Biochemist: The target is a Pseudomonas response regulator receiver domain-containing protein: MQMKRKVLIAEDEAALAEMLSEVFEDAGFDVIAFESADEACAQLHQHVGGLDLLFTDVKMPGEKTGLDLVFAARKYRPELPIVVSSGYFEGPVQQIDQVTLLPKPWSLEKLMAVCDLDFK

The starting binder is this nanobody: EVQLVESGGGLVQPGRSLTLSCAASGFVSSSAIMGWYRQAPGKQRELVAAIQEDYPLYADSVKGRFTISRDNAKNSIYLQMNSLRPEDTALYYCALLKPGAGLFTDDGKTYWGQGTQVTVSS

Backbone model:
């Protein structure tokens, strides 16, 4: 039995979350989306074993950030690919232990490249 | 307020090792993220390694050569740097991220040390 790839998205901007969900669904992923790092962290245990990718913004409403989510995911899955969308200007995309830094503003083309998306 | 004091920098030949230490004074939450950053002349500051509790992250350029560790009893983090290369030459900063800080943002939510210089040269 062949399983679809699964992505968890943590993004508090509804329009962006919807756009991301559509992009990943078009690429063949099952999408699980949360509007906060607090909610994503609380549910992570249920999903993390089956994830193929985690996408998170850094700053979201609540007590936790996307960085708390990154470290929480690494507790269970040291090899899980993670993309972190950051508002700080950092220049080129940087890779850190399978955590890819995607500085804002980013294009759809750059998102697809760092997430290794291949539309067919 | 927290103060961070780095030590252990120096001039070394390629292929050698150094250990950097960073001691924090003041209250540090057990779940706080601490890390090592570096800045070479003319370049932007970049993350080298970060740790939350016992879980590390490494820049790809140092993974397998550098090891970050944390001693909560001493409020300290360490960076073991093996197989040093000339491109590792930089001013190395210890950082403590307050709640809500980004690993890759300097939005005023990060405490920084003064830095310790590492120079790798023949």
């Amino acid at each position: 039995m062949q399983m679809k790839r699964k992505v968890l998205i943590a993004e508090d901007e509804a329009a962006l979350a919807e756009m991301l969900s559509e992009v990943f669904e078009d690429a063949g992923f099952d999408v699980i989306a949360f509007e906060s790092a607090d909610e994503a962290c609380a549910q992570l245990h249920q999903h993390v074993g089956g994830l193929d990718l985690l996408f998170t913004d850094v700053k979201m409403p609540g007590e936790k950030t996307g960085l708390d989510l990154v470290f929480a995911a690494r507790k269970y899955r040291p090899e899980l690919p993670i993309v972190v969308s950051s508002g700080y200007f950092e220049g080129p995309v940087q890779q850190i232990d399978q955590v890819t830094l995607l500085p804002k503003p980013w294009s759809l083309e750059k998102l697809m490249a760092v997430c290794d998306l291949d539309f067919k | 307020e927290v103060q961070l004091v780095e030590s252990g920098g120096g001039l070394v030949q390629p292929g050698r090792s150094l250990t950097l230490s960073c001691a924090a004074s003041g209250f540090v939450s057990s779940s706080a993220i601490m890390g090592w950053y570096r800045q070479a002349p003319g370049k932007q500051r970049e993350l080298v390694a970060a740790i939350q509790e016992d879980y590390p992250l490494y820049a790809d350029s140092v993974k397998g050569r550098f090891t970050i560790s944390r001693d909560n009893a001493k409020n300290s983090i360490y960076l073991q740097m093996n197989s040093l290369r000339p491109e590792d030459t930089a001013l190395y900063y210890c950082a403590l991220l307050k709640p809500g800080a980004g690993l890759f943002t300097d939005d005023g939510k990060t405490y920084w040390g003064q830095g310790t210089q590492v120079t790798v040269s023949s």

Structural biologist: All the structures and binding outcomes here are computed predictions, not laboratory measurements.

Biochemist: Numbering sequentially along each chain, what does the binder mutation L57N do?

Structural biologist: L57, in CDR2, rests against the target's F71, R74 and D97. The candidate is predicted to bind much more weakly than the starting design, our incumbent. No reliable pose emerges, but a polar amide probably replaces leucine poorly beside an aromatic ring.

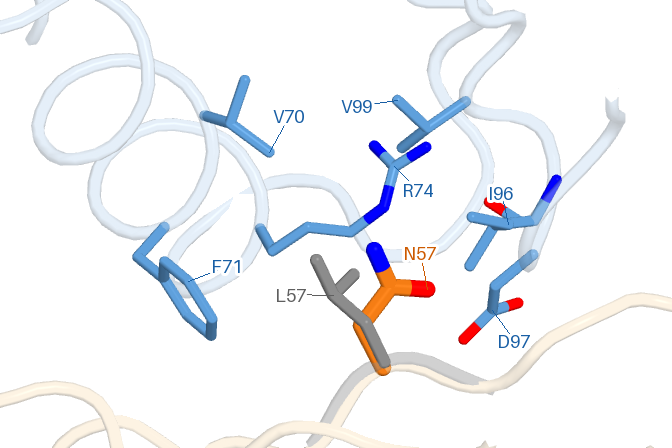
L57N overlaid on the incumbent's pose, with the old side chain gray, the new one orange, and target residues including F71, R74 and D97 blue. Only one of the repeated predictions is pictured each time, with dashes for its possible hydrogen bonds; a bond that most other predictions lack is treated as absent in the text.

Biochemist: What about G100D, in CDR3?

Structural biologist: G100 grazes the target's K59 and T65. The modelled interaction gets far weaker. The binder's placement is uncertain, though this loop may need glycine's small size or flexibility.

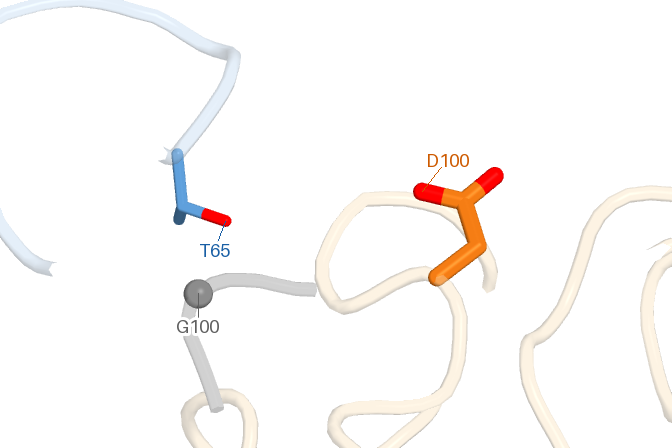
G100D overlaid on the incumbent's pose, beside target T65.

Biochemist: And G102S, in the same loop?

Structural biologist: G102 brushes the target's helical L67. This candidate is predicted to bind more tightly and becomes the incumbent. Serine touches L67 just as lightly, so the contacts don't explain the gain.

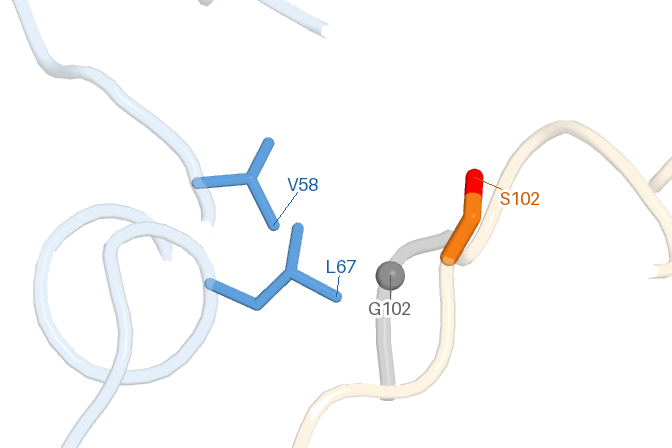
G102S beside target V58 and L67.

Biochemist: How does Y55V fare?

Structural biologist: Y55, in CDR2, leans on K75 of the target's helix. The modelled interaction gets stronger, and V55 is carried forward with S102. Valine meets target F71 and R74 as well as K75, and binder Y58 gains a backbone hydrogen bond to target D97. A compact side chain probably lets CDR2 settle closer.

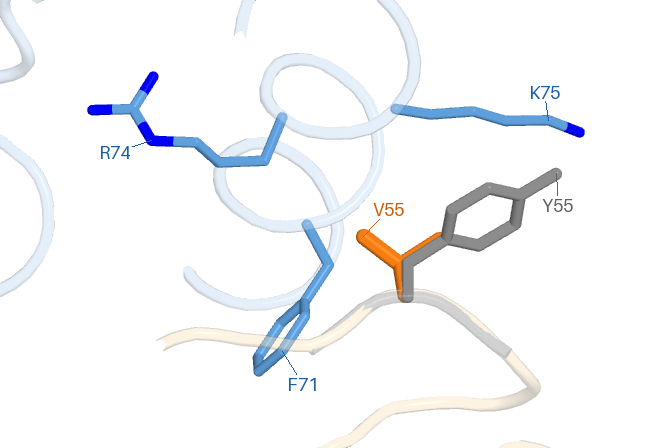
Y55V beside target F71, R74 and K75.

Biochemist: What happens with L57Y?

Structural biologist: L57 still lies against target F71, R74 and D97. Predicted binding is much weaker, with no dependable pose. Since asparagine also fares badly, this spot seems to need both leucine's hydrophobicity and its moderate size.

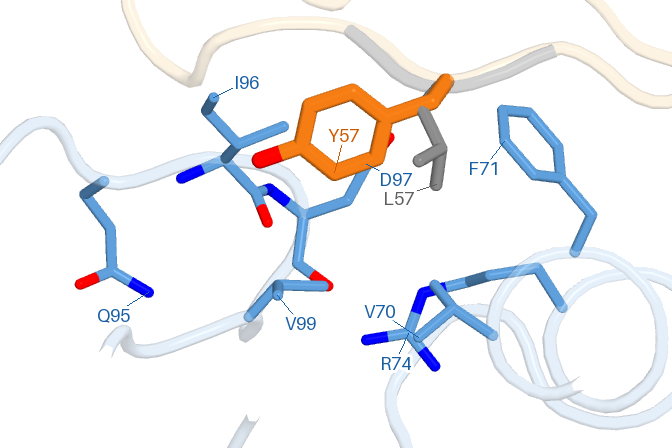
L57Y overlaid on the incumbent's pose, near target F71, R74, D97 and V99.

Biochemist: And L103K, in CDR3?

Structural biologist: L103 makes a hydrophobic contact with target L67. The candidate is predicted to bind far more weakly. It adopts a different pose, in which lysine has no steady partner. Burying a charge against leucine is probably too costly.

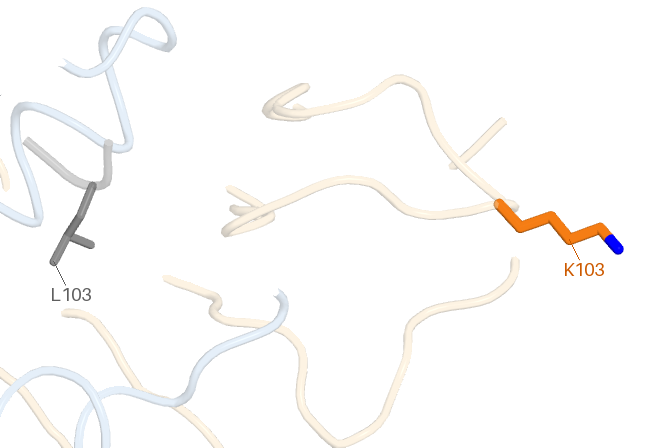
L103K, with the incumbent overlaid on the candidate's pose.

Biochemist: What does F104L do next door?

Structural biologist: F104 covers the target's strand residues I96, V99 and L101. Predicted binding is about the same, so the incumbent stays. Leucine meets target F89 and L101, while binder Y58 loses its added hydrogen bond. The ring appears dispensable.

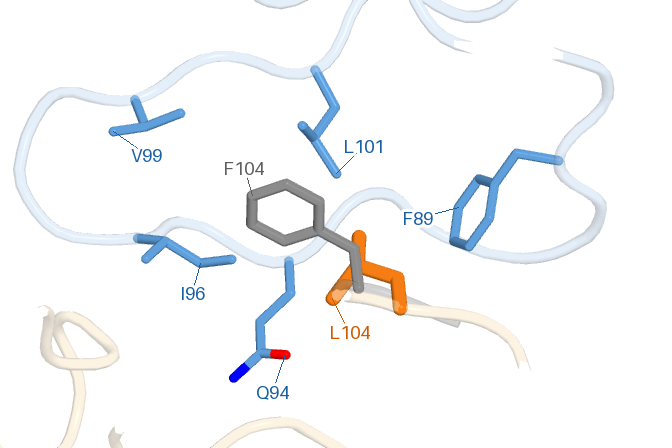
F104L among target F89, I96, V99 and L101.

Biochemist: How about A59S, in CDR2?

Structural biologist: A59 skims target Q94, Q95 and I96. The modelled interaction is essentially unchanged, and alanine stays. Serine skims the same residues, so its hydroxyl apparently adds little.

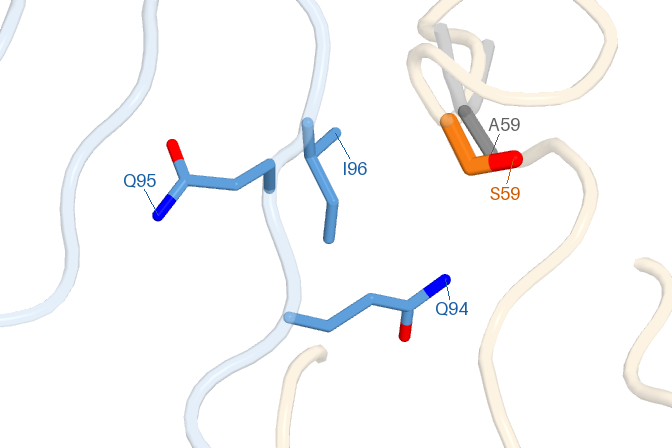
A59S beside target Q94, Q95 and I96.

Biochemist: What comes of V55F?

Structural biologist: V55 nestles against target F71, R74 and K75. The modelled interaction gets much weaker. Phenylalanine reaches only K75, as tyrosine does, suggesting that an aromatic ring is too bulky to tuck against this helix.

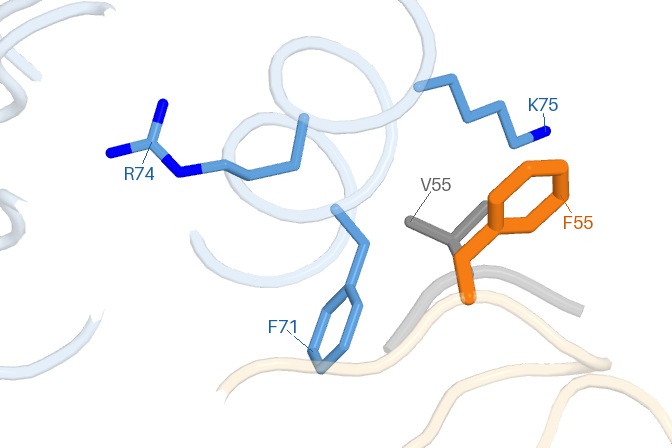
V55F beside target F71, R74 and K75.

Biochemist: And F104M?

Structural biologist: The incumbent's F104 sits on target I96, V99 and L101. The candidate is predicted to bind about as tightly and isn't adopted. Methionine contacts target Q94, I96 and L101, so its flexible hydrophobic chain seems an adequate substitute.

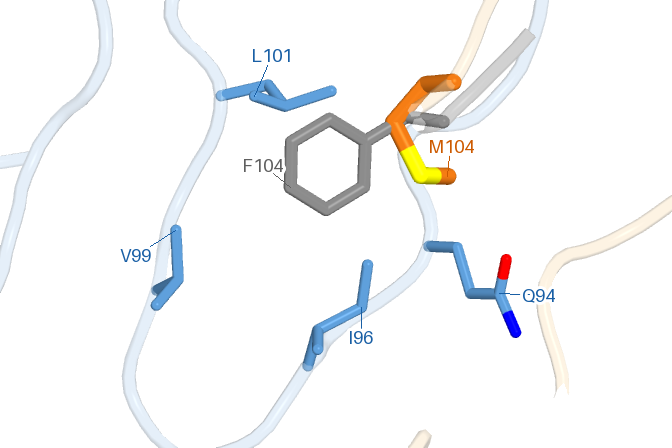
F104M among target Q94, I96, V99 and L101.

Biochemist: What about P56S, F104N and T105F together?

Structural biologist: In CDR2, P56 lightly touches target F71 and D97. In CDR3, F104 covers target I96, V99 and L101, and T105 meets target F89. The candidate is predicted to bind more tightly, so all three mutations enter the incumbent. S56 grazes D97, N104 retains only L101, and F105 lies against F89, while binder D60 loses a hydrogen bond to the D97 backbone. Aromatic packing between F105 and F89 could outweigh the losses, but no mutation can be credited individually.

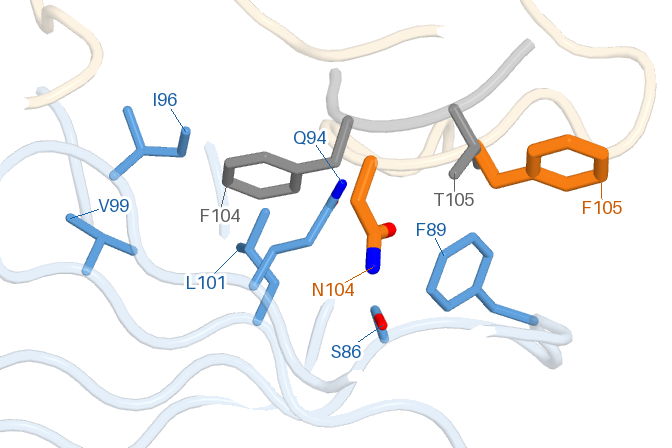
F104N and T105F near target F89, I96, V99 and L101.

Biochemist: How do Q52H, S56R and F105G fare together?

Structural biologist: Q52, in CDR2, hydrogen-bonds to target D68 and rests on F71. S56 grazes target D97, and F105 meets target F89. The modelled interaction gets far weaker. H52 keeps F71 but lacks the hydrogen bond, R56 only grazes D97, G105 has no stable contact, and binder N104 leaves target L101. Losing either the hydrogen bond or the ring could be responsible, and the effects can't be separated.

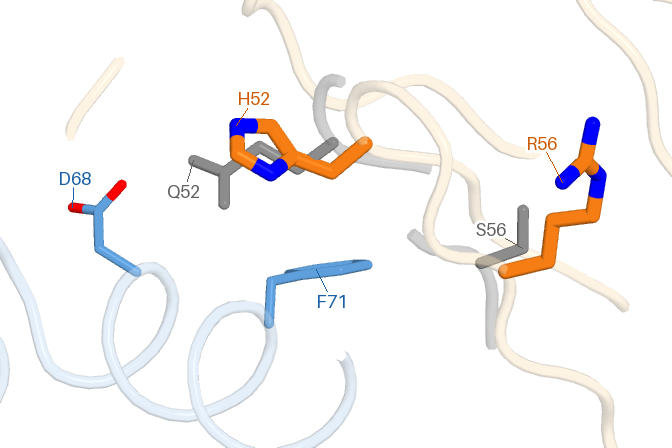
Q52H and S56R with target D68 and F71.

Biochemist: What does G100S do?

Structural biologist: G100 now lies at the edge of target V58, K59 and T65. The candidate is predicted to bind much more weakly. The pose shifts, leaving serine brushing target E63. Binder I33 gains contact with target D68, and binder L47 a backbone hydrogen bond to target Q94. However, binder L57, L103 and N104 lose their packing against D97, L67 and L101, respectively. As even serine is disruptive, the loop probably needs glycine itself.

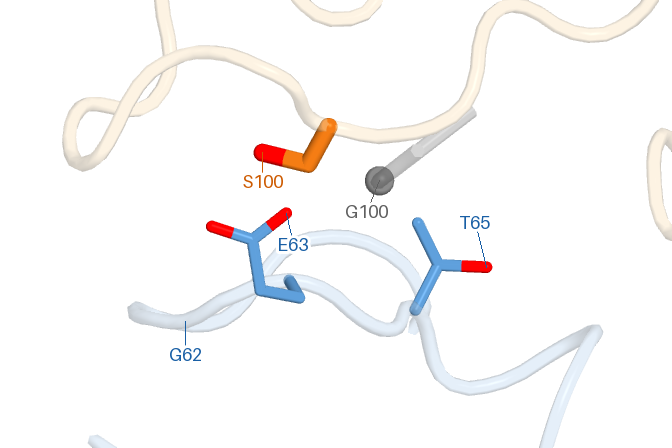
G100S near target G62, E63 and T65, with the incumbent overlaid on the candidate's pose.

Biochemist: And Y58R, in CDR2?

Structural biologist: Y58 holds target D97 through backbone hydrogen bonds. Predicted binding hardly changes, and tyrosine stays. Arginine keeps a backbone bond to D97, although the backbone-to-backbone one disappears. Side-chain identity may matter less where the main chain makes the contact.

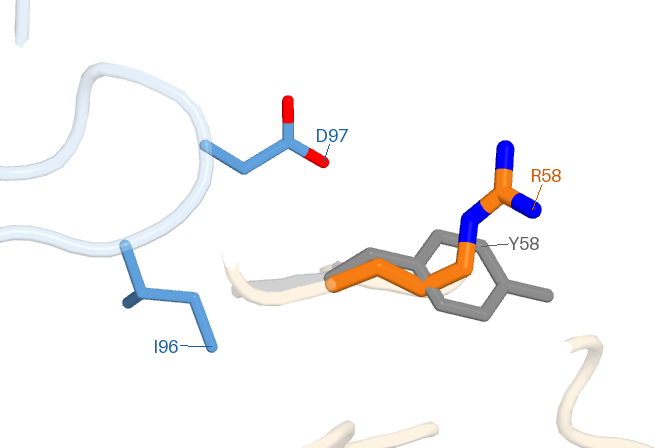
Y58R beside target I96 and D97.

Biochemist: What about combining G100D, N104R and F105L?

Structural biologist: G100 skirts target V58, K59 and T65, while N104 and F105 rest on target L101 and F89. The modelled interaction gets much weaker. None of the new residues holds a steady contact. Binder L103 leaves target L67, binder K63 stops packing against target D97, and binder K109 moves away from the like-charged target K59. G100D is damaging alone in the starting design and may suffice here, so the other two can't be judged.

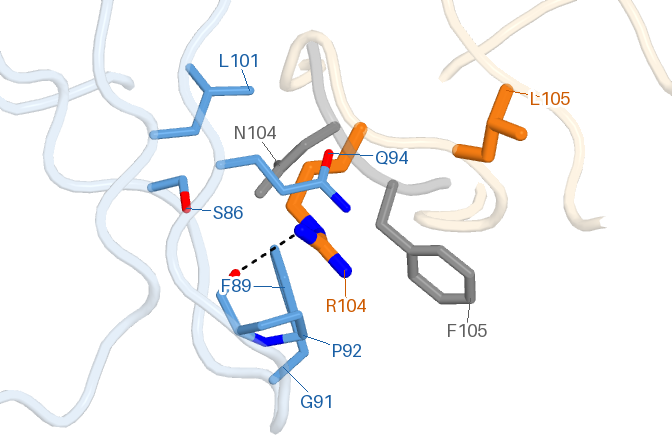
N104R and F105L near target F89, Q94 and L101.

Biochemist: How does A50L fare?

Structural biologist: A50, in CDR2, just reaches target F71. The candidate is predicted to bind far more weakly. Leucine presses against F71, and binder D60 regains its hydrogen bond to target D97, so the contacts don't explain the loss. Crowding around F71 is one possibility.

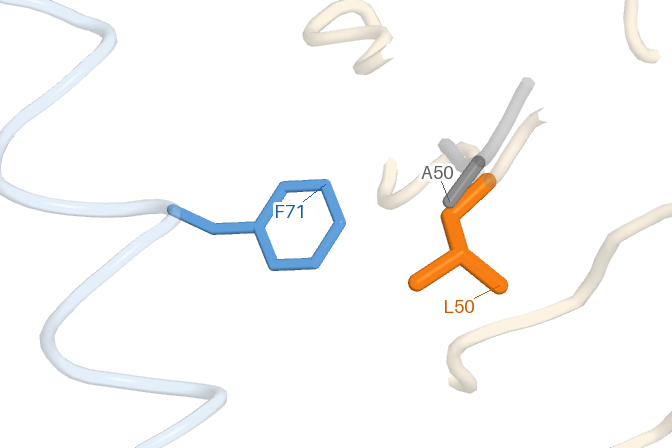
A50L beside target F71.

Biochemist: Which design comes out best overall?

Structural biologist: The one carrying Y55V, P56S, G102S, F104N and T105F, which is predicted to bind much more tightly than the start: EVQLVESGGGLVQPGRSLTLSCAASGFVSSSAIMGWYRQAPGKQRELVAAIQEDVSLYADSVKGRFTISRDNAKNSIYLQMNSLRPEDTALYYCALLKPGASLNFDDGKTYWGQGTQVTVSS

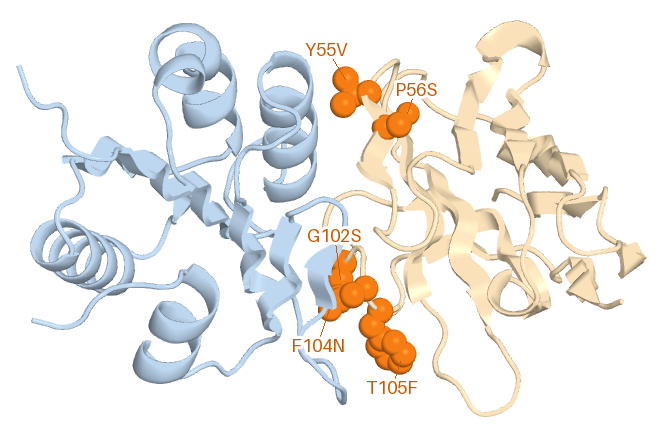
The whole final complex, with the target pale blue, the binder pale orange, and side chains that differ from the start as orange spheres.

Biochemist: So what does this target want from a binder?

Structural biologist: The predictions favor compact aliphatic side chains against its helix. Binder V55 and L57 sit around target F71 and R74, binder I33 spans L67 and F71, and binder L103 bridges L67 and the strand residue L101. Framework L47 covers target I96.

Polar contacts border that packing. Binder Q52 hydrogen-bonds to target D68, while target D97 takes backbone hydrogen bonds from binder Y58 and a salt bridge from framework K63.

In CDR3, the predictions favor glycine at 100 and serine at 102. Position 104 accepts several side chains, and a ring at 105 facing target F89 looks useful, though its evidence comes only from combined mutations. They disfavor aromatics at binder position 55, asparagine or tyrosine at 57, leucine's bulk at 50, lysine's charge at 103, and even a small side chain at 100.